The target is a BON domain-containing protein from Methylobacterium.

Target sequence: MSSDTSLQHRVTAELIWDPAVTSSEIGVTAKDGIVSLSGQVETYDEKMAAEAAARRVYGVKAIVMEIEVDVPLSFKRSDVDIATTAVARLAWNVAVPPDCVSVKVSKGVITLTGEVDHHFQFEAAERELRHLCGVVAVNNLITVRSQVDVAAVSDRISEALDRSWLFDPKTVTVTADGGTVYLGGTVRSMQERREALGAAWASPGTTAVVNSIGVV

Starting binder sequence: SIVEELYFLFLPAATIYFKNKDLSDKERKIVKDIIHSIFDMIDEYADDDNPYYYYAMMMLKKVP

Computed backbone of the complex, before any changes:
């Protein structure tokens, strides 16, 4: 059995075992670690599940997605219906900031645009819509802020650590490189260290935090 | 990651708590308890550097 044939069998087995992948019509080929998935599925969510299943198999270096979403007639929805539902779902989801995301729908394909402050908001918007009835694809073009305002981060940390009737010499230093926030200095407890880290993550544009705060 | 998946289970519970106007006091308490239970799992599995812990904490602070 060649390494290509072994990889093809392992990916096929992974697809068969995944409960989110129900179609028996997904074709798998493998060559030199490049796996091609082909065929038809009824939903976009199943297409994404097939990709995820293949990606977690040892030896897969790249995936060529040739799977088409073929929505059964009884589950087809007009673009207007998809757009109406998508707007309502995004407004409902507490992780999606109001008025930051625009929806376009064409031929069952949802395109998302806008700007959000945190990556989880980008993910939440897409996750909310990929299960919608009639959706062929979700094209997530939302941009995620990746530049921080150091003064704003510093102010947020100061607010998080404020003890209204306790005066302490606290020195937390903040620098940044793009979206990476560097925290240094000292606090008096692990709780305060955690609060400073949380304020940094809560700040718009933070994509990573290097926490060098000491506890004294 | 398990913490990321737990966060995306936490979000629907939080959405119901904040957005469903028809919850009785009993139902609201049940949803609040679910929110806290999922958060406790996030807290158990997250290391100090996991952003989803802090995103969940931000939302939890809004629950009275």

Nothing here comes from experiment: every structure and every effect on binding is a prediction.

## Variant 1: E5L

The model's output for E5L is impaired binding to the target. In the starting design, our first baseline, E5 on binder helix 1 forms a salt bridge with target R127. Leucine has no charge to offer the arginine, which may explain the loss, although the variant cannot be placed reliably on the target.

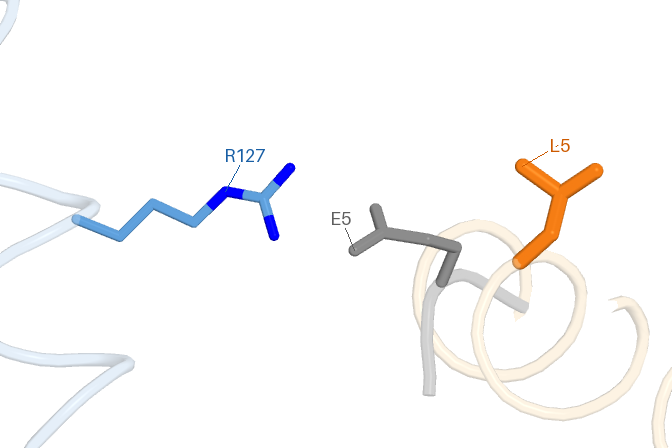
E5L beside target R127, with the old side chain in gray, the new one in orange and the target in blue. The close-ups each come from a single predicted structure, whose polar contacts are dashed; the text counts only contacts that most of the models share.

## Variant 2: F8D

The F8D variant is expected to bind the target less well. F8, also on binder helix 1, lies against target E123, A124 and R127. Where the aspartate would sit is uncertain, but it offers far less surface than the ring and could be repelled by E123.

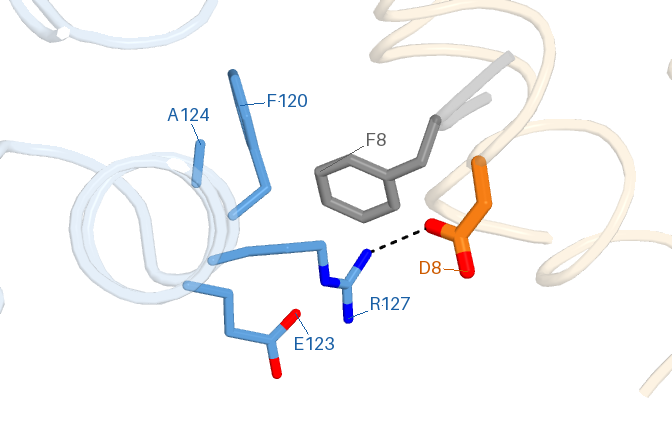
F8D with target F120, E123, A124 and R127.

## Variant 3: E5K

What E5K does, basically, is reduce predicted binding. It puts a positive charge where the binder's glutamate pairs with target R127, and no dependable bound structure emerges. Since a neutral and a positive replacement both fall short, the salt bridge appears useful in this baseline.

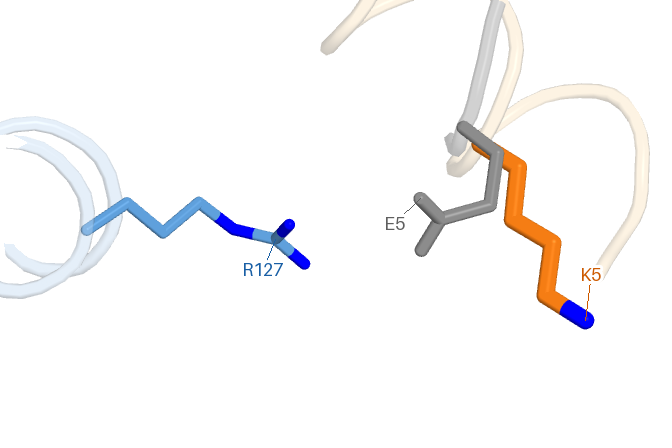
E5K with target R127.

## Variant 4: M59Y

Computed against the target, M59Y places above the baseline. M59, on binder helix 3, touches target V94; tyrosine keeps that contact and also reaches target F120. The broad, rigid ring plausibly covers this hydrophobic patch more fully than a flexible methionine can. M59Y is carried forward into the baseline.

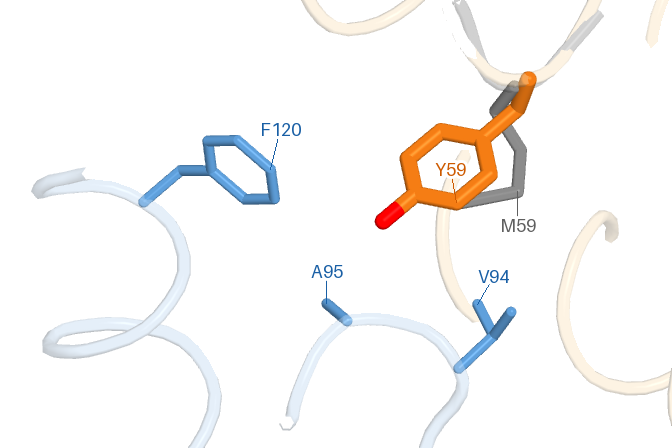
M59Y with target V94, A95 and F120.

## Variant 5: Y54E+Y55L+Y59S

For Y54E+Y55L+Y59S, the model reports severely impaired binding. Three tyrosines leave binder helix 3 at once. In the baseline, Y54 rests on target R194, L197, G198 and W201, Y55 on target H118, F120 and W201, and Y59 on target V94 and F120. The variant's own contacts are unresolved. Losing so much aromatic surface is a likely cause, but we cannot divide the blame among the mutations.

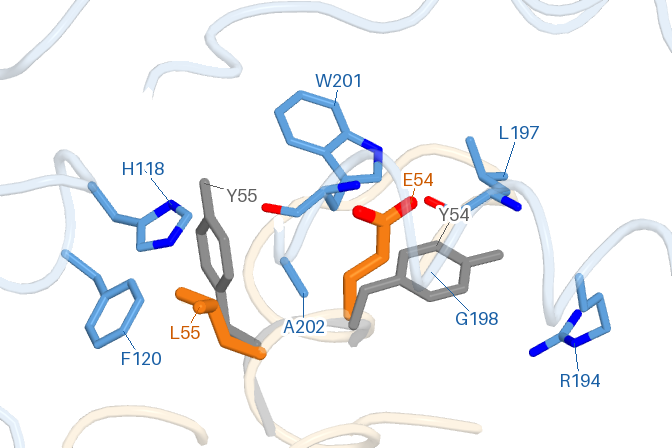
Y55L and Y54E overlaid on the baseline pose, with target H118, F120, R194, L197, G198, W201 and A202.

## Variant 6: E5D+Y53R+Y55F

The E5D+Y53R+Y55F variant is predicted to bind far worse. Its placement is uncertain, so we reason from the baseline. E5D shortens the acid that reaches target R127. Y53R puts a positive charge at a helix 3 position that grazes target R194. Y55F keeps the ring that meets target H118, F120 and W201 but removes its hydroxyl. Any of these could contribute.

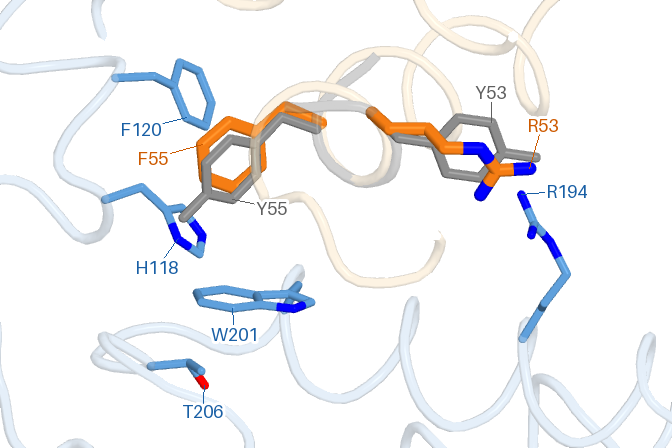
Y55F and Y53R overlaid on the baseline pose, with target H118, F120, R194, W201 and T206.

## Variant 7: F8H

In essence, F8H weakens modelled binding. In the current baseline, binder F8 spans target F120, E123, A124 and R127. Histidine touches only R127, to which it also forms a hydrogen bond.

Elsewhere, binder D48 gains a salt bridge with target R193, while binder E5, Y7 and Y55 lose their contacts with target R127, F120 and H118, respectively. The new polar interactions apparently do not make up for these losses.

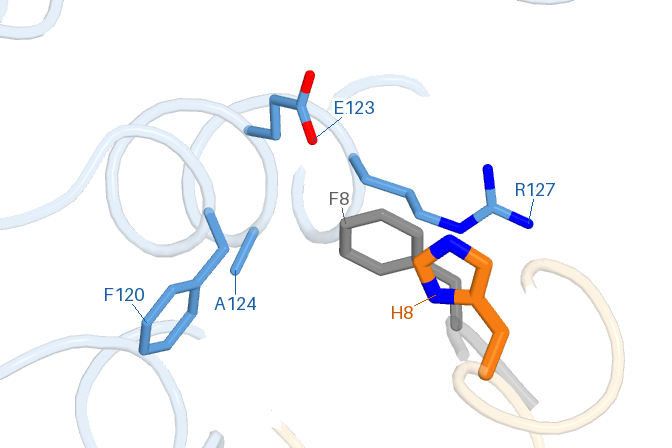
F8H with target F120, E123, A124 and R127.

## Variant 8: F8L+K19Y+Y54S

The prediction for F8L+K19Y+Y54S places it far below the baseline. K19, on binder helix 1, hydrogen bonds to the backbone of target A91 and W92 and leans on W92, an arrangement a stiff tyrosine may be unable to copy. The other mutations remove the rings that face the target around R127 and W201. With no trustworthy structure and several simultaneous changes, the cause stays open.

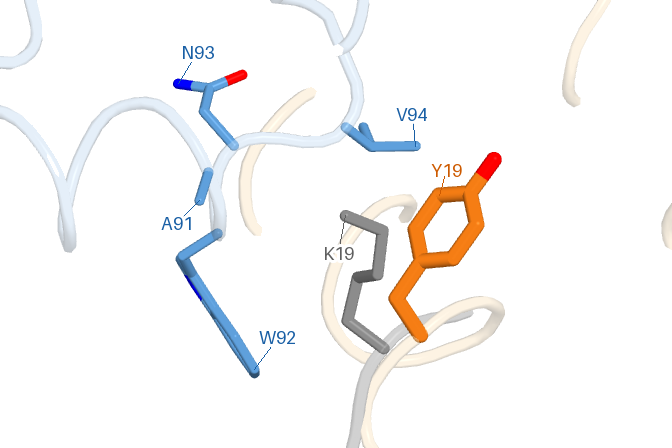
K19Y overlaid on the baseline pose, with target A91, W92, N93 and V94.

## Variant 9: Y55M

The model's output for Y55M is greatly impaired binding. This time binder Y55 changes alone, so the effect belongs to that position. Its target partners, H118, F120 and W201, are all aromatic. The methionine's contacts cannot be assigned, but the result suggests that hydrophobicity is not enough and that a flat ring suits these neighbors.

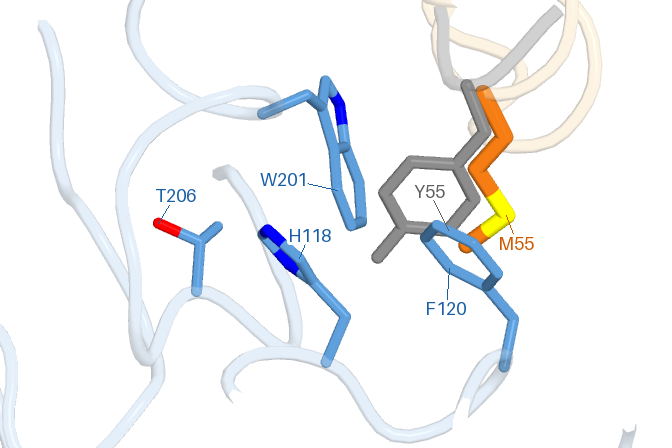
Y55M with target H118, F120, W201 and T206.

## Variant 10: D48K

The D48K variant is expected to bind much more weakly. D48 sits in a binder loop and, in this baseline, forms a salt bridge with target R194. Target R193 is next door, so lysine would probably turn attraction to this basic patch into repulsion. The model settles on no clear binding mode.

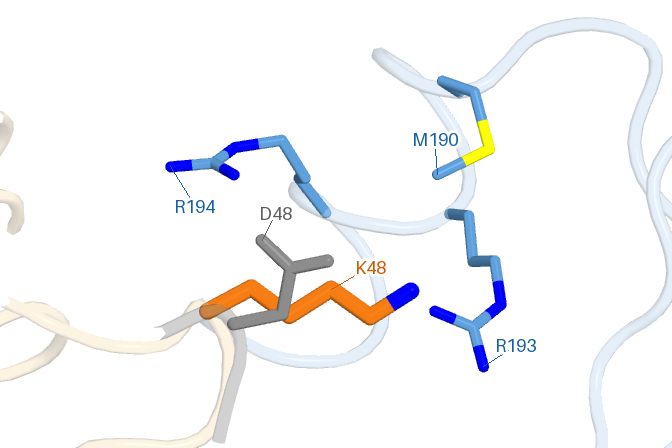
D48K overlaid on the baseline pose, with target M190, R193 and R194.

## Variant 11: Y7F+F8N+T15S

What Y7F+F8N+T15S does is boost predicted binding, by a large margin. All three mutations lie on binder helix 1. F7 keeps the tyrosine's contact with target F120. N8 gives up the phenylalanine's broad footprint to touch and hydrogen bond with target R127, and binder E5 loses its salt bridge to that arginine. S15 keeps the threonine's contact with target V94 and the hydrogen bond to its backbone, but no longer touches target W92.

The contacts do not readily explain so large a gain. F8H also makes a hydrogen bond to target R127 yet fares worse, so that bond alone is no guarantee. Credit goes to the set, and all three mutations join M59Y in the baseline.

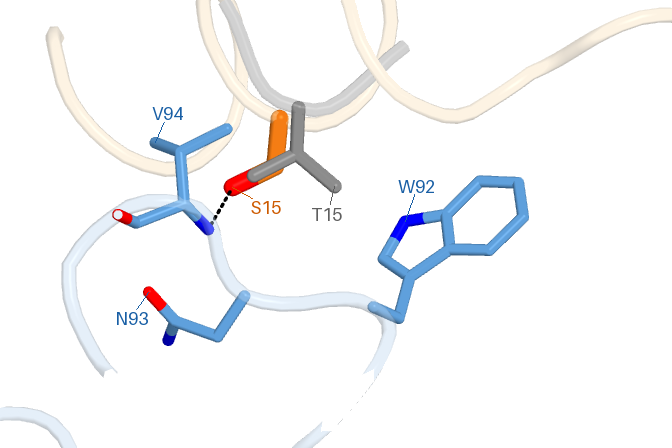
T15S with target W92, N93 and V94.

## Variant 12: Y55N

Computed against the target, Y55N falls far below the new baseline. Asparagine still touches target F120 but loses H118 and W201. Binder M58 picks up a contact with target F120, while binder Y54 loses target R194. A small polar amide seems unable to span the aromatic cluster as tyrosine does.

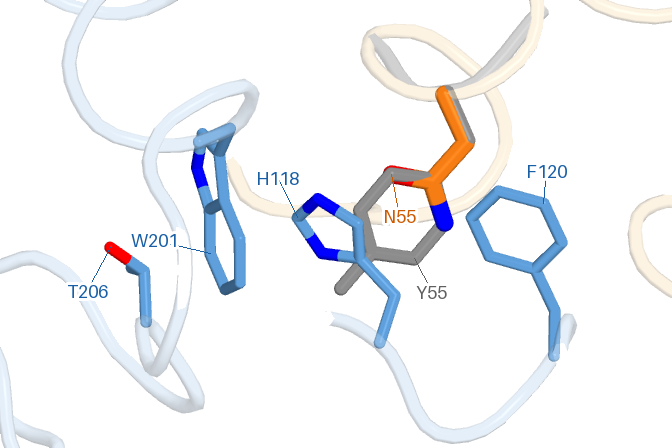
Y55N with target H118, F120, W201 and T206.

## Variant 13: E44D

For E44D, the model reports essentially unaltered binding. Position 44 is on binder helix 2, and neither acid makes lasting contact with the target. Shortening such a side chain while keeping its charge presumably changes little. The baseline keeps E44.

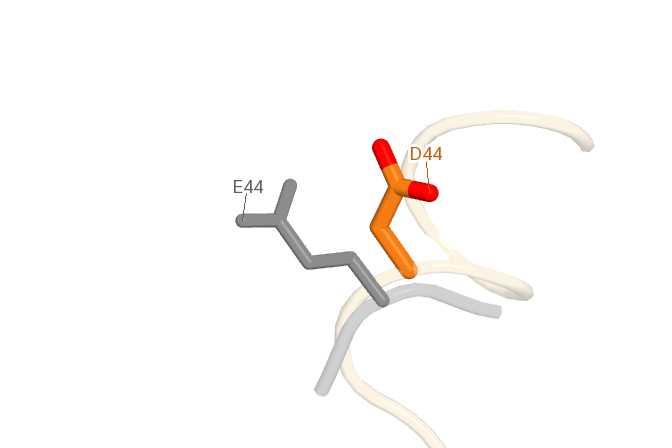
E44D, with no target residue near enough to draw.

## Variant 14: Y54T

The Y54T variant is predicted to bind worse. Threonine retains target G198 and W201 and adds A202, but does not reach R194 or L197. Elsewhere, binder Y55 loses target W201 and binder K61 loses its salt bridge with target E195, although binder D43 gains one with target R194. The short side chain seems to cover less of this target helix and to unsettle nearby contacts.

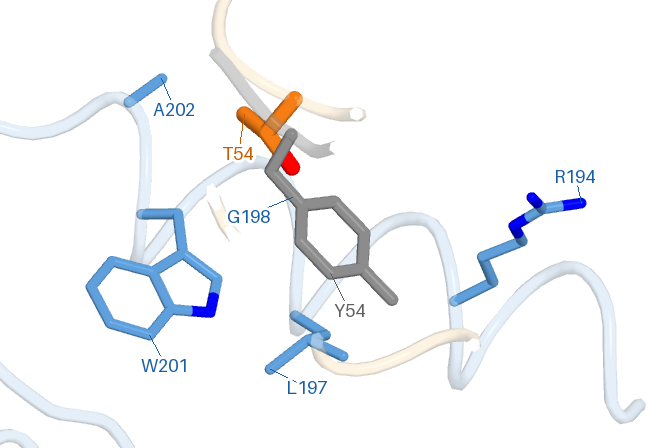
Y54T with target R194, L197, G198, W201 and A202.

## Variant 15: N8E+N20L+Y55N

In essence, N8E+N20L+Y55N sharply reduces modelled binding. It replaces the amide that hydrogen bonds to target R127, a loop asparagine resting on target W92, and the tyrosine in the aromatic cluster. No reliable complex is obtained. Y55N is very costly on its own and could account for the drop, so we learn little about the other two mutations.

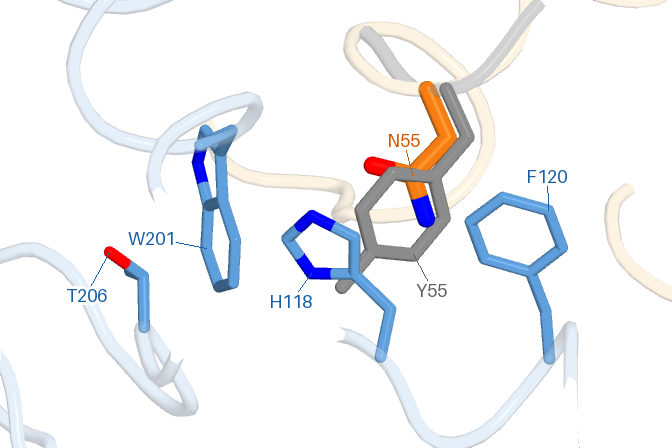
Y55N overlaid on the baseline pose, with target H118, F120, W201 and T206.

## Variant 16: L9E+S15T+L60I

The prediction for L9E+S15T+L60I puts it far beneath the baseline. L9, on binder helix 1, has no persistent target partner, whereas E9 forms a salt bridge with target R127. T15 still touches target V94 but lacks the serine's hydrogen bond to its backbone. Position 60, on binder helix 3, makes no regular contact with either side chain in place.

Binder I16 now meets target W92 and N93, and binder Y59 hydrogen bonds to target Q121. Binder E4 also escapes the like charge of target E123. Against this, binder N8 loses its hydrogen bond to target R127 and binder L11 leaves target A95. Helix 1 may have shifted unfavorably despite the new contacts. We cannot single out S15T, especially as threonine makes the backbone hydrogen bond in the starting design.

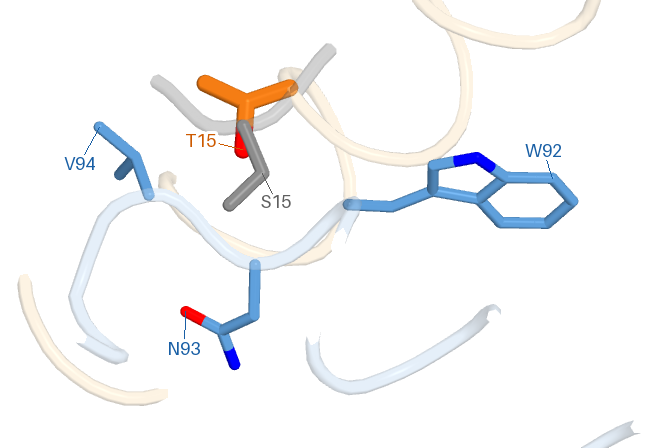
S15T with target W92, N93 and V94.

## Variant 17: Y53M+Y55F+Y59P

The model's output for Y53M+Y55F+Y59P is severely impaired binding. The binder loses the Y53 ring against target R194, the hydroxyl of Y55, and the Y59 ring against target V94 and F120. Proline also lacks a backbone amide hydrogen and may distort helix 3. The bound arrangement is uncertain, and because Y55F again comes with other mutations, the value of that hydroxyl remains unknown.

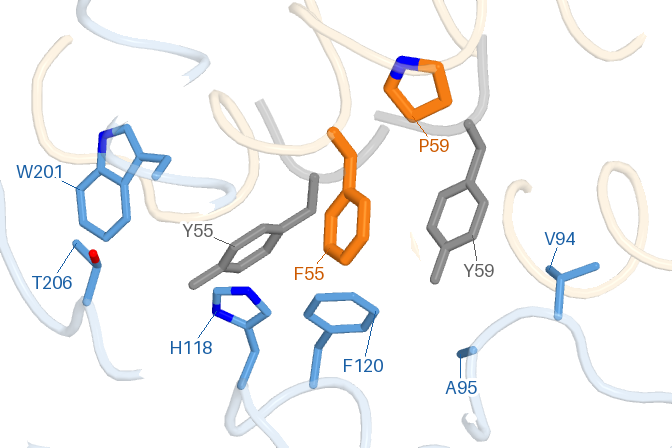
Y55F and Y59P overlaid on the baseline pose, with target V94, A95, H118, F120, W201 and T206.

## Variant 18: Y54Q

The Y54Q variant is expected to bind far less well. Binder Y54 lies across target R194, L197, G198 and W201, and the model cannot position the glutamine variant with confidence. A glycine leaves a shallow hollow on a helix surface, which a flat ring plausibly fills better than either a flexible amide or a short threonine.

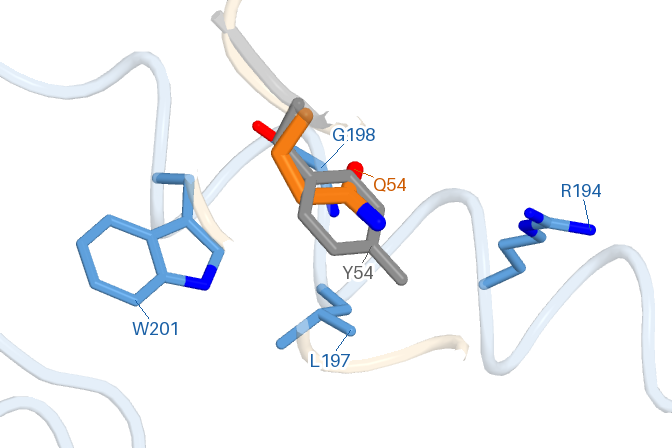
Y54Q with target R194, L197, G198 and W201.

## What this target wants from a binder

The best design of the series carries Y7F+F8N+T15S+M59Y. It is predicted to bind far better than the starting design, and its interface is modelled with confidence.

Final binder sequence: SIVEELFNLFLPAASIYFKNKDLSDKERKIVKDIIHSIFDMIDEYADDDNPYYYYAMMYLKKVP

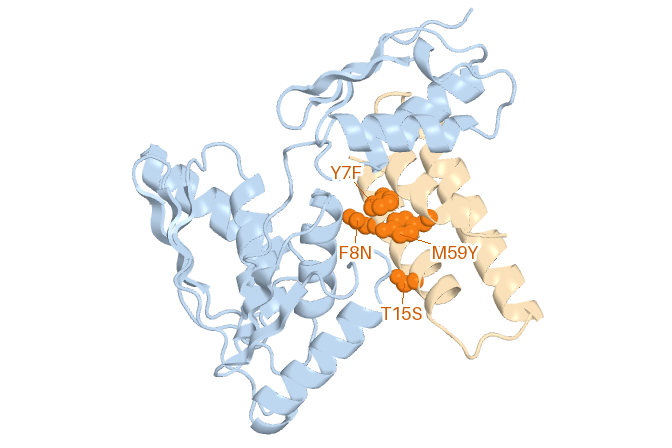
The whole final complex, with the target in pale blue, the binder in pale orange and the side chains that differ from the start as orange spheres.

The predictions favor tyrosines on binder helix 3. Y54 covers the target helix from R194 to W201, Y55 meets target H118, F120 and W201, and Y59 links target V94 with F120. Single mutations support all three choices. In the nearby binder loop, they favor an acid at position 48, facing target R193 and R194.

On binder helix 1, the favored combination is an aromatic F7 against target F120, a neutral polar N8 at target R127, and a small hydroxyl-bearing S15 at the backbone of target V94, supported only as a group. Binder L11, F18, K19 and N20 add contacts along target A91 to A95, though none is tested alone. Binder E5 helps in the starting design, but its salt bridge is absent from the final one.

The predictions argue against smaller or nonaromatic side chains at binder positions 54 and 55, against lysine in place of acids that face target arginines, and against aspartate or histidine as a lone replacement for binder F8. They also caution against judging a variant by an added salt bridge or hydrogen bond without checking what is lost elsewhere.